Target, a methylene-tetrahydrofolate reductase C-terminal domain-containing protein from Methanococcales (possibly one domain of it): MSVVTIKKEIDEIKKKLIEKDANSLMVIGCGKCAKSSKTGGPEEVIDIKEILSKNGFKIFKNENLPEVLDEGLCRYSDVQKLSEDIIDGSFDSILVLACGAGLKAISDNFNDKTIISGVNTIGIGIKENLVCLACGDCSFDNGICNRLSIIEEINNHLKKSYN
Starting binder, a 63-residue minibinder: NKKFLILFVKEDDEIKMRVIDDKGNVKEIKDKAALRKELGDVASDDMVDMIMLNWIGAKLQHQ

Predicted structure:
Amino acid sequence: MSVVTIKKEIDEIKKKLIEKDANSLMVIGCGKCAKSSKTGGPEEVIDIKEILSKNGFKIFKNENLPEVLDEGLCRYSDVQKLSEDIIDGSFDSILVLACGAGLKAISDNFNDKTIISGVNTIGIGIKENLVCLACGDCSFDNGICNRLSIIEEINNHLKKSYN
Amino acid sequence: NKKFLILFVKEDDEIKMRVIDDKGNVKEIKDKAALRKELGDVASDDMVDMIMLNWIGAKLQHQ
């Protein structure tokens, strides 16, 4: 089972952070589907932290805590353990770079924090690889699929929902 | 052996779930029972639960 995510535009994320009064922000990513979709792995966490820091947002740092859960945020027990291990709660908000299940797990375990998503969940492939939901011939990084009627529905979904 | 594609589609301020089979048949899924019926033996109970959690999360992500 492969969950496909796409990045939100940085201006959308910045607007949400301002609207929610995010004063100190923890960024956390997913080492599974979001890493494979190139929306929430280690590189994407580093990139978004740099962009937001340059835009005046305070990024919470703790050397003893992971910034990416390698097994993914959809592992509810791993997210629960993370919430129990955070003693320094000086951040007020969490930017989540993970699939919808991972977002839900963070939301459930960090009830006192403002939760902001940096991605949208657009689909799930059953018996498909991570880079293709239908035929395996494309990456959703480009938002374009070159196959028949199933491909036309996927392309229509991508154009309508995330433009 | 069966393959499925699940799309979370924004329509009328809602996030709807559509399932596409390997023949290109499309069905809108309205609840967990309908999802389980459509996927049949391909999806375990845990997989169905994970799909439902992703649907909830997709709705939260679009707020």

The binder used two elements. Its first strand ran along the target strand containing I122, I124 and I126, with backbone hydrogen bonds from F4, I6 and F8. Its second helix lay over the target's M1, V3 and the G100 to K104 stretch, with N54 and Q61 supplying polar contacts among greasy neighbors. Target lysines K8, K16, K104 and K127 dotted the rim.

Nobody has measured binding here: the structures and the effects of every mutation are output from a structure prediction model. Each mutant below is compared with the parent, meaning the best design up to that point.

### Mutant 1: D22N + N54F

This double mutant was a much poorer predicted binder, so the parent stayed. In the parent, N54 on the binder's second helix touched V3, G100, A101 and I124 of the target and hydrogen-bonded to the backbone of G100 and A101. Phenylalanine can't make those side-chain hydrogen bonds, which probably hurt. D22 sat in a loop without a steady contact. The model no longer settled on a docked pose, so the two mutations can't be separated.

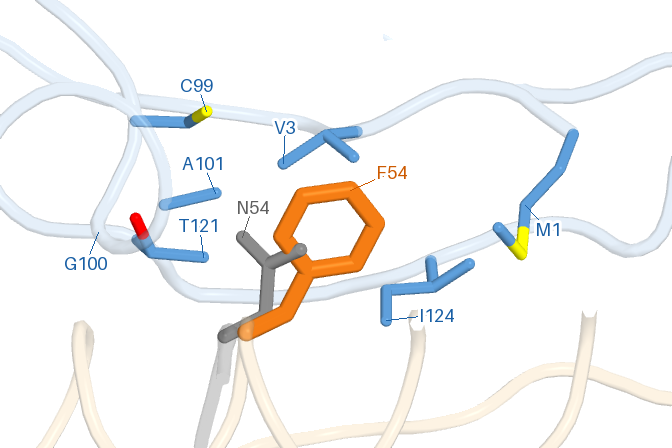
N54F close-up, with the old side chain in gray, the new one in orange and target residues including V3, G100, A101 and I124 in blue. These views use one predicted model apiece and draw its polar contacts as dashes; a bond that most other predictions lack is treated as absent in the text.

### Mutant 2: D22E + G57A

Predicted binding was far weaker with this pair, and the parent was kept. D22E preserved the negative charge at a loop position that had no steady target contact. G57, on the second helix, only grazed the target's G100 and L103. Alanine adds a methyl group there, and a plausible reading is that the close approach had no room for it. With no reliable pose for the mutant, that stays an inference.

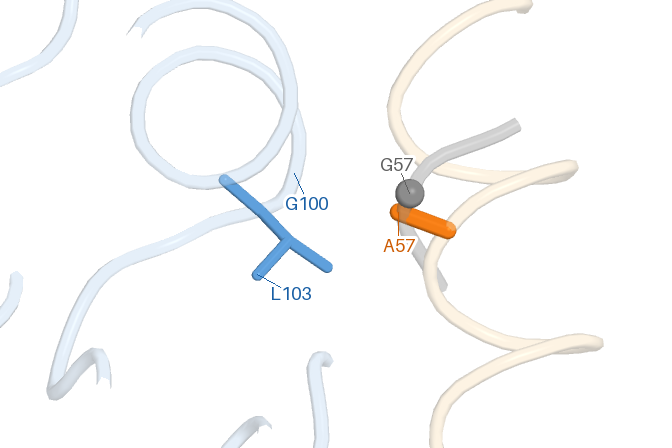
Close-up of G57A beside the target's G100 and L103.

### Mutant 3: L7K + V9R

The model saw essentially no change in binding, so the parent was not replaced. Both positions are on the first strand. L7 had made only light contact with I122, G123 and I154, and K7 still brushed the first two. V9 had rested against the target's H157, while R9 found no steady partner. L5 also lost its contact with L133. These contacts looked peripheral, since two added positive charges and the lost packing left the prediction level.

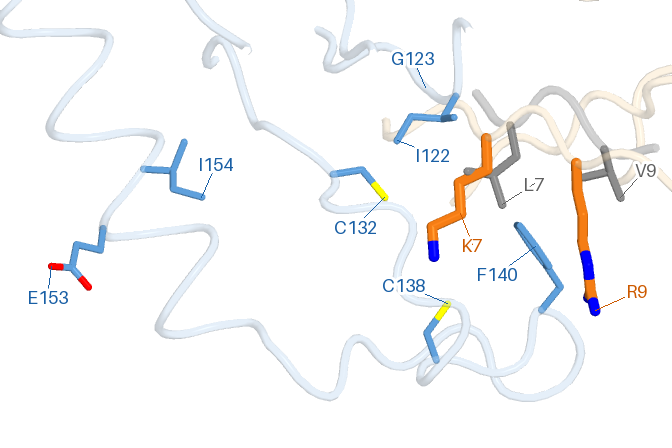
Close-up of L7K and V9R, with target residues including I122, G123, E153 and I154.

### Mutant 4: F8N + R18K

This mutant was much less likely to bind, by the model, and the parent carried on. F8 had packed against T121, I122 and I124 while its backbone paired with I122. Asparagine is smaller and polar, a poor substitute for a large greasy ring in that spot, which likely accounts for some of the loss. R18K kept the positive charge at a position with no steady contact. No dependable pose came back, so neither mutation was isolated.

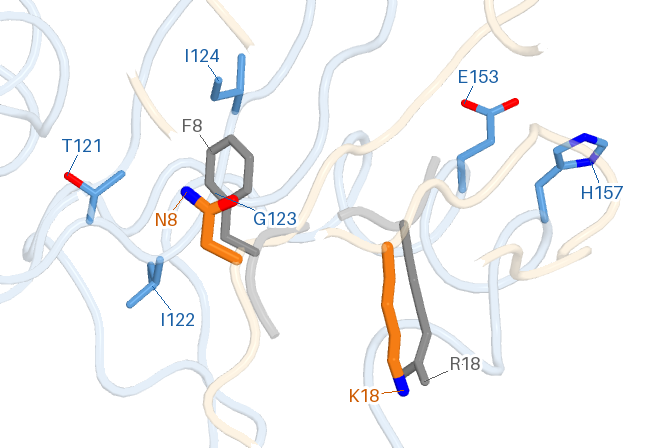
Close-up of F8N and R18K, with target residues including T121, I122, I124 and H157.

### Mutant 5: M50E + A58E

The pair was predicted to impair binding severely, leaving the parent in place. M50 had touched the target's M1 and C74; E50 kept only M1. Meanwhile E58 gained hydrogen bonds to the backbone of G100 and T121 and to the T121 side chain. On paper that is a gain, yet the prediction collapsed. One possible reason is the cost of placing negative charge where the parent had nonpolar side chains. Contacts from F8 to I122, N54 to V3 and L60 to L103 also disappeared.

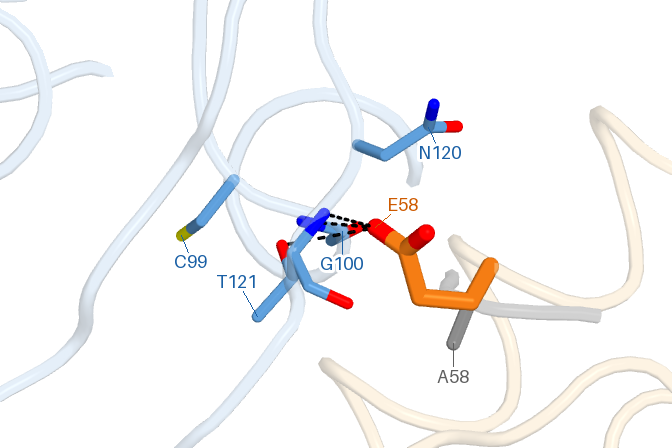
Close-up of A58E with the target's C99, G100, N120 and T121.

### Mutant 6: K3Q + K10M

Predicted binding held level, and the parent was retained. K3, at the start of the binder, had formed a salt bridge with the target's E128. Neutral Q3 gave that up and leaned on K127 instead. K10 had only brushed S161, and M10 had no steady contact. F4 also lost its packing on I126, and V42 its contact with K127. The salt bridge therefore seemed dispensable, perhaps because it sat at the rim, though K10M could have masked a small cost.

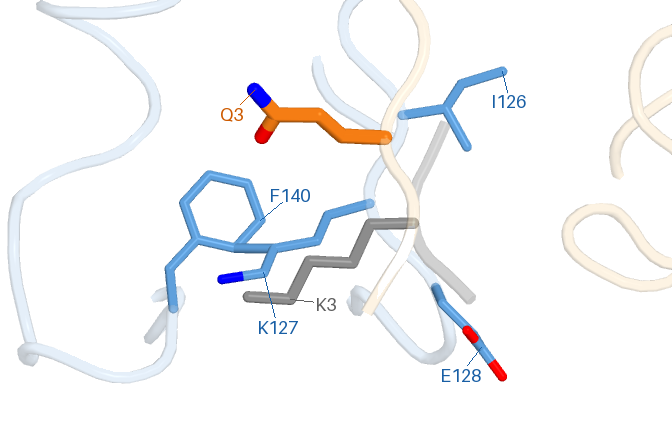
Close-up of K3Q near the target's I126, K127, E128 and F140.

### Mutant 7: R18Y + M47F

Here the result was a poorer predicted binder, by a plain margin rather than a collapse, and the parent remained. F47 on the second helix still covered M1 and I126, as M47 had. Y18 even picked up L158. Against that, I51 lost M1, V42 lost K127 and K3 lost its salt bridge with E128. A stiff ring may suit the M1 and I126 surface less well than flexible methionine, but R18Y could share the blame.

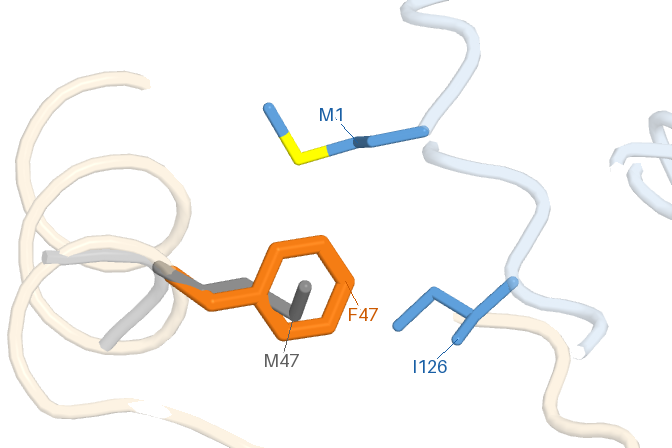
Close-up of M47F against the target's M1 and I126.

### Mutant 8: I51V + G57S

Predicted binding was far weaker, and the parent went forward unchanged. I51 had filled space against the target's M1 and I124; valine is also greasy but one carbon shorter. G57S put a small polar side chain where glycine had skimmed G100 and L103. Added bulk at 57 is the likelier problem, as it was a possible one for G57A, but the model gave no trustworthy pose to confirm it.

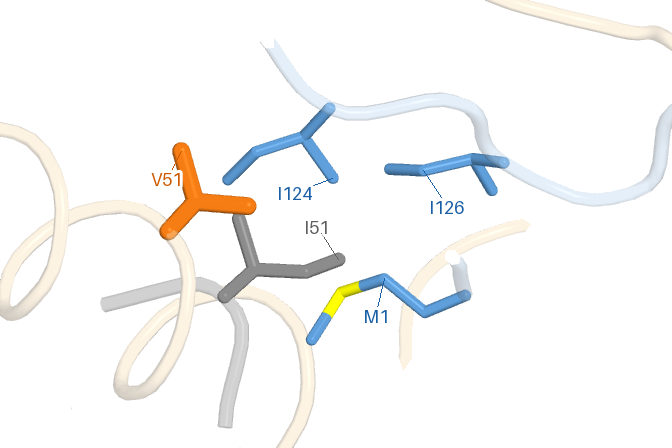
Close-up of I51V with the target's M1, I124 and I126.

### Mutant 9: F8D + L60K

This combination was predicted to diminish binding drastically, so the parent held its place. F8D replaced the ring over T121, I122 and I124 with a small negative charge, and L60K replaced a greasy contact to the target's L103 with a positive one. Burying charge against nonpolar surface is usually costly, a reasonable explanation for either site. The docked arrangement was lost, so the share of each is unknown.

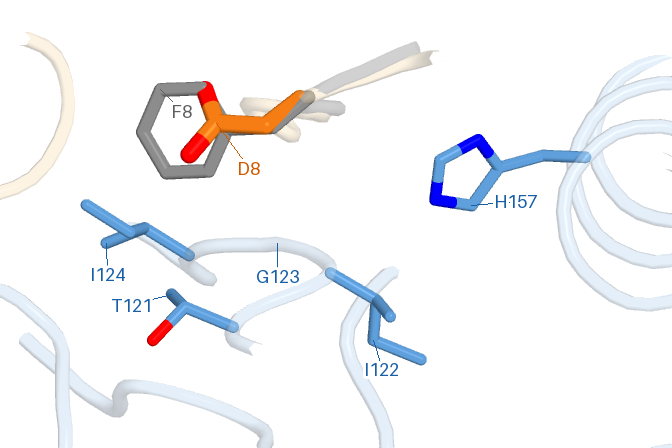
F8D laid onto the earlier design's pose, with the target's T121, I122, G123, I124 and H157.

### Mutant 10: K3Y + H62N

The model rated this one about equal to the parent, which was kept. Y3 lost the salt bridge with E128 and settled against K127, much as Q3 had. At the end of the second helix, H62 had lightly touched N120, S161 and Y162, whereas N62 formed a hydrogen bond to N120. F4 lost I126 and V42 lost K127, while L39 gained I126. The new hydrogen bond may have offset a small loss elsewhere, but this pair can't show that.

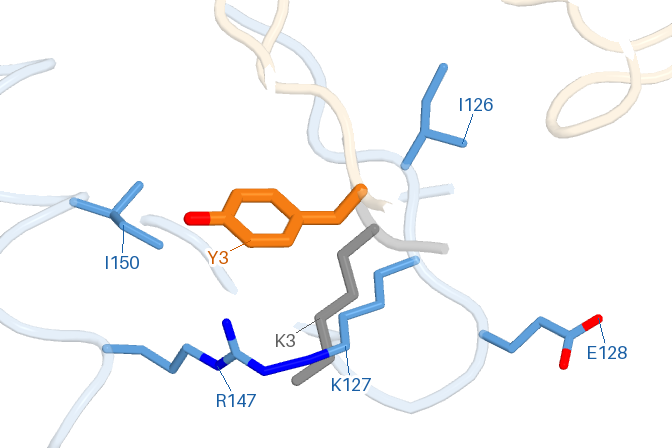
Close-up of K3Y, with target residues including K127, E128, R147 and I150.

### Mutant 11: F8H + M47I

Predicted binding dropped sharply, and the parent stood. Histidine keeps an aromatic ring at position 8, but a smaller and more polar one, probably a weaker match for the I122 and I124 surface. M47I swapped flexible methionine for a branched side chain over M1 and I126. No settled pose emerged, so the contacts can't say which mutation did more harm.

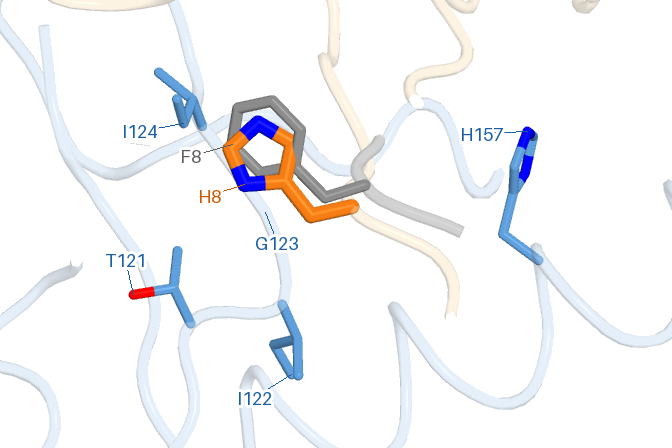
Close-up of F8H, with target residues including T121, I122, I124 and H157.

### Mutant 12: L5W + N54W

This was a far poorer predicted binder, and the parent was not displaced. W5 kept the L133 contact that L5 had. W54 reached more residues than N54, adding M1 and C99 to V3, A101 and I124, but lost the hydrogen bonds to the backbone of G100 and A101. As with N54F, trading that polar match for a big ring may explain the drop. K3 also lost its salt bridge, and M50 its contact with M1.

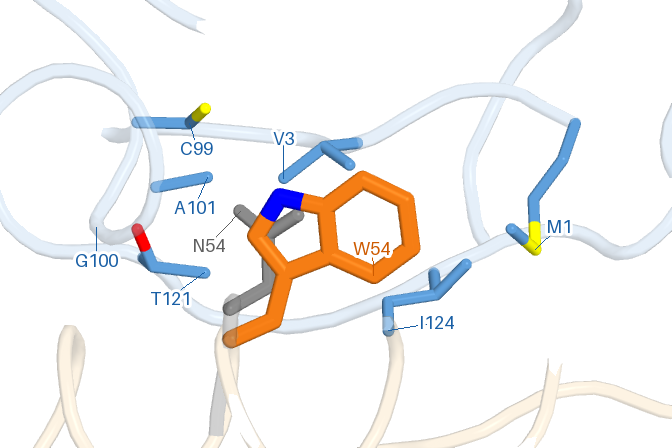
Close-up of N54W, with target residues including M1, V3, C99, G100 and A101.

### Mutant 13: L7Y + G57P

By the model, this mutant was much less likely to bind, and the parent continued. L7 touched I122, G123 and I154 only lightly, and lysine had been tolerated there alongside V9R. G57P is the stronger suspect: proline adds bulk and tends to disrupt a helix when placed within one. The model returned no firm pose, so a contribution from the larger Y7 can't be excluded.

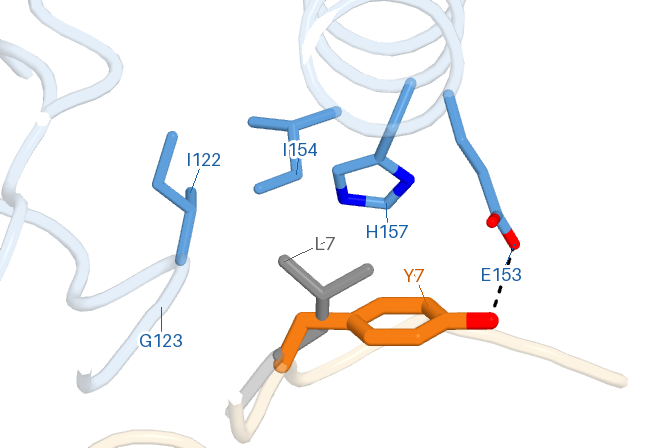
Close-up of L7Y with the target's I122, G123, E153, I154 and H157.

### Mutant 14: Q61W + Q63I

Predicted binding fell a long way, and the parent stayed. The Q61 side chain had hydrogen-bonded to S117, T121 and the backbone of A98. W61 lost all of those, packing instead on L103, K104, S107 and I115, with one hydrogen bond to the backbone of I115. The loss of polar contacts is a likely cause. The backbone of residue 61 still bonded to K8, but the one from residue 63 to K16 was gone, so Q63I may also have contributed.

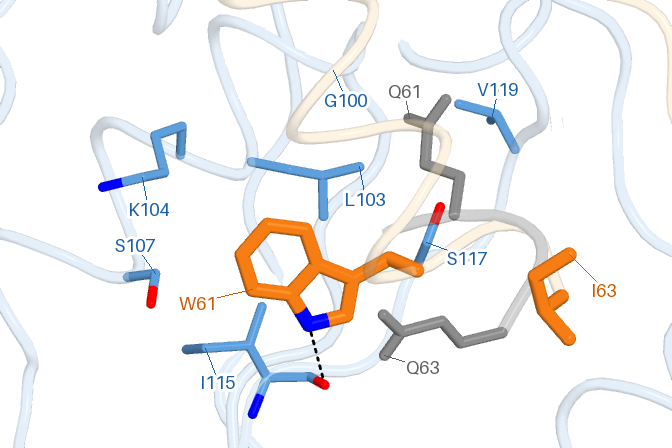
Close-up of Q61W and Q63I, with target residues including L103, K104, S107, I115 and S117.

### Mutant 15: I56Y + G57H

The pair was predicted to cut binding heavily, and the parent was left as it was. I56 had packed on the target's K104, and tyrosine is larger and more polar. H57 placed a full ring where glycine had passed close to G100 and L103, and crowding is again the simplest inference. There was no confident docking to show how either side chain would have sat.

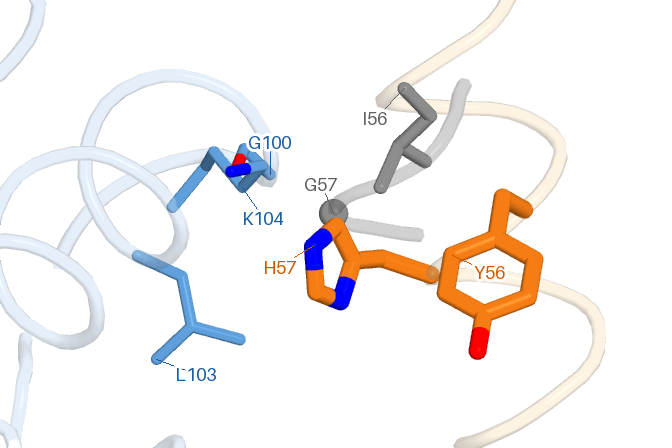
Close-up of I56Y and G57H beside the target's G100, L103 and K104.

### Mutant 16: V9I + H62N

Predicted binding was stronger, and this mutant became the new parent. I9 kept the V9 contact with H157 while offering slightly more greasy surface. N62 again hydrogen-bonded to N120, where H62 had made only light contact. That bond is a plausible source of the gain, but H62N had been neutral alongside K3Y, so V9I, or the pairing, may matter too.

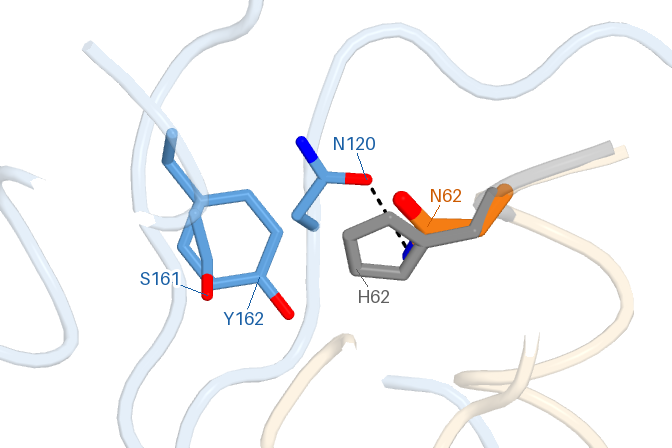
Close-up of H62N with the target's N120, S161 and Y162.

### Mutant 17: L5I + Q61E

Built on V9I + H62N, this mutant was predicted to improve binding again, and it took over as the parent. I5 kept E128 and L130, dropped L133, and gained R147 and I154. E61 kept hydrogen bonds to the side chain and backbone of T121 but lost those to S117 and A98. Since the count of polar contacts fell, they don't explain the gain. A negative charge near the target's K8 may have helped, though L5I could equally be responsible.

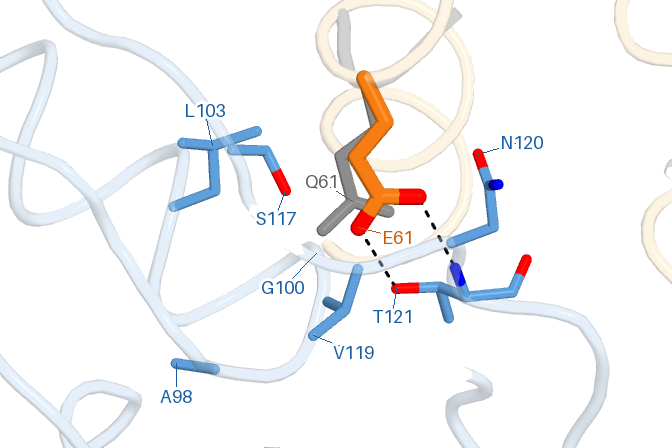
Close-up of Q61E, with target residues including A98, S117, N120 and T121.

### Mutant 18: F8M + Q63Y

Predicted binding was far weaker than the parent's, so the parent was kept. M8 still covered T121, I122 and I124 and kept the backbone pairing with I122, but the backbone bond to Y162 was lost. Y63 held its backbone bond to K16. I5 lost E128, I9 lost H157 and N54 lost G100. Methionine is greasy but lacks a ring, which may matter; even so, these modest changes don't fully explain so large a drop.

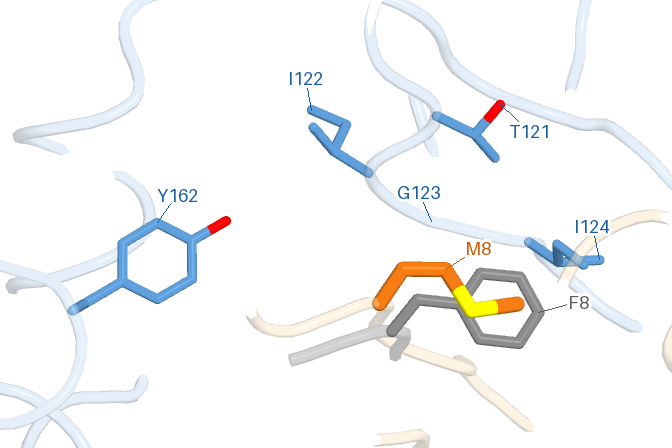
Close-up of F8M with the target's T121, I122, G123, I124 and Y162.

### Where it ended up

The best design overall carried L5I, V9I, Q61E and H62N, and its predicted binding was far stronger than the starting design's.

Final binder: NKKFIILFIKEDDEIKMRVIDDKGNVKEIKDKAALRKELGDVASDDMVDMIMLNWIGAKLENQ

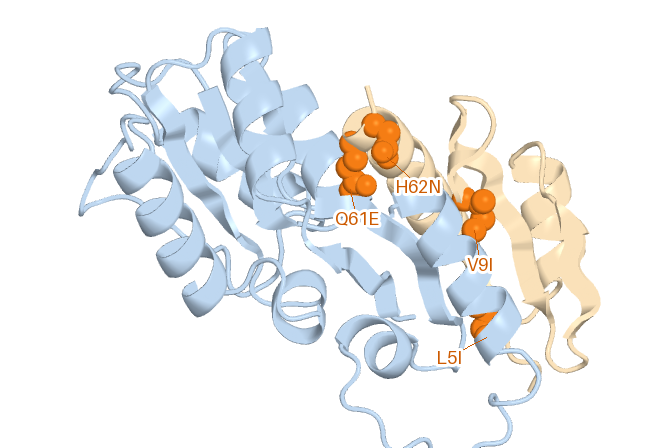
The whole final complex, with the target in pale blue, the binder in pale orange and the side chains that differ from the start as orange spheres.

### What this target wants from a binder

The predictions favor a strand paired with the target's I122 to I126, with phenylalanine at position 8. Asparagine, aspartate, histidine and methionine there all came with large losses, each beside another mutation. A side chain both aromatic and strongly nonpolar is the safest choice. Position 5 suits a greasy residue, and isoleucine was part of a gain.

On the helix, keep N54 for the backbone of G100 and A101; both large aromatic replacements coincided with steep drops. Keep glycine at 57, where alanine, serine, proline and histidine all appeared in failed predictions. Methionine at 47 looked better than phenylalanine or isoleucine, with partner mutations clouding both comparisons. Nonpolar side chains also look sensible at 50, 51 and 60, on thinner evidence.

Position 61 needs a polar side chain that can reach T121: glutamate was part of a gain, tryptophan of a large loss. Asparagine at 62 can bond to N120, and was neutral in one pair and favorable in another. The edges are more forgiving. Position 3 tolerated losing its salt bridge to E128, and 7 and 9 together tolerated positive charge, although isoleucine at 9 was in the better design.

What to avoid, then, is bulk at 57, a large ring at 54, and polar or charged replacements for F8. More contacts alone were no guide: E58 and W54 both gained some in mutants predicted to bind far worse.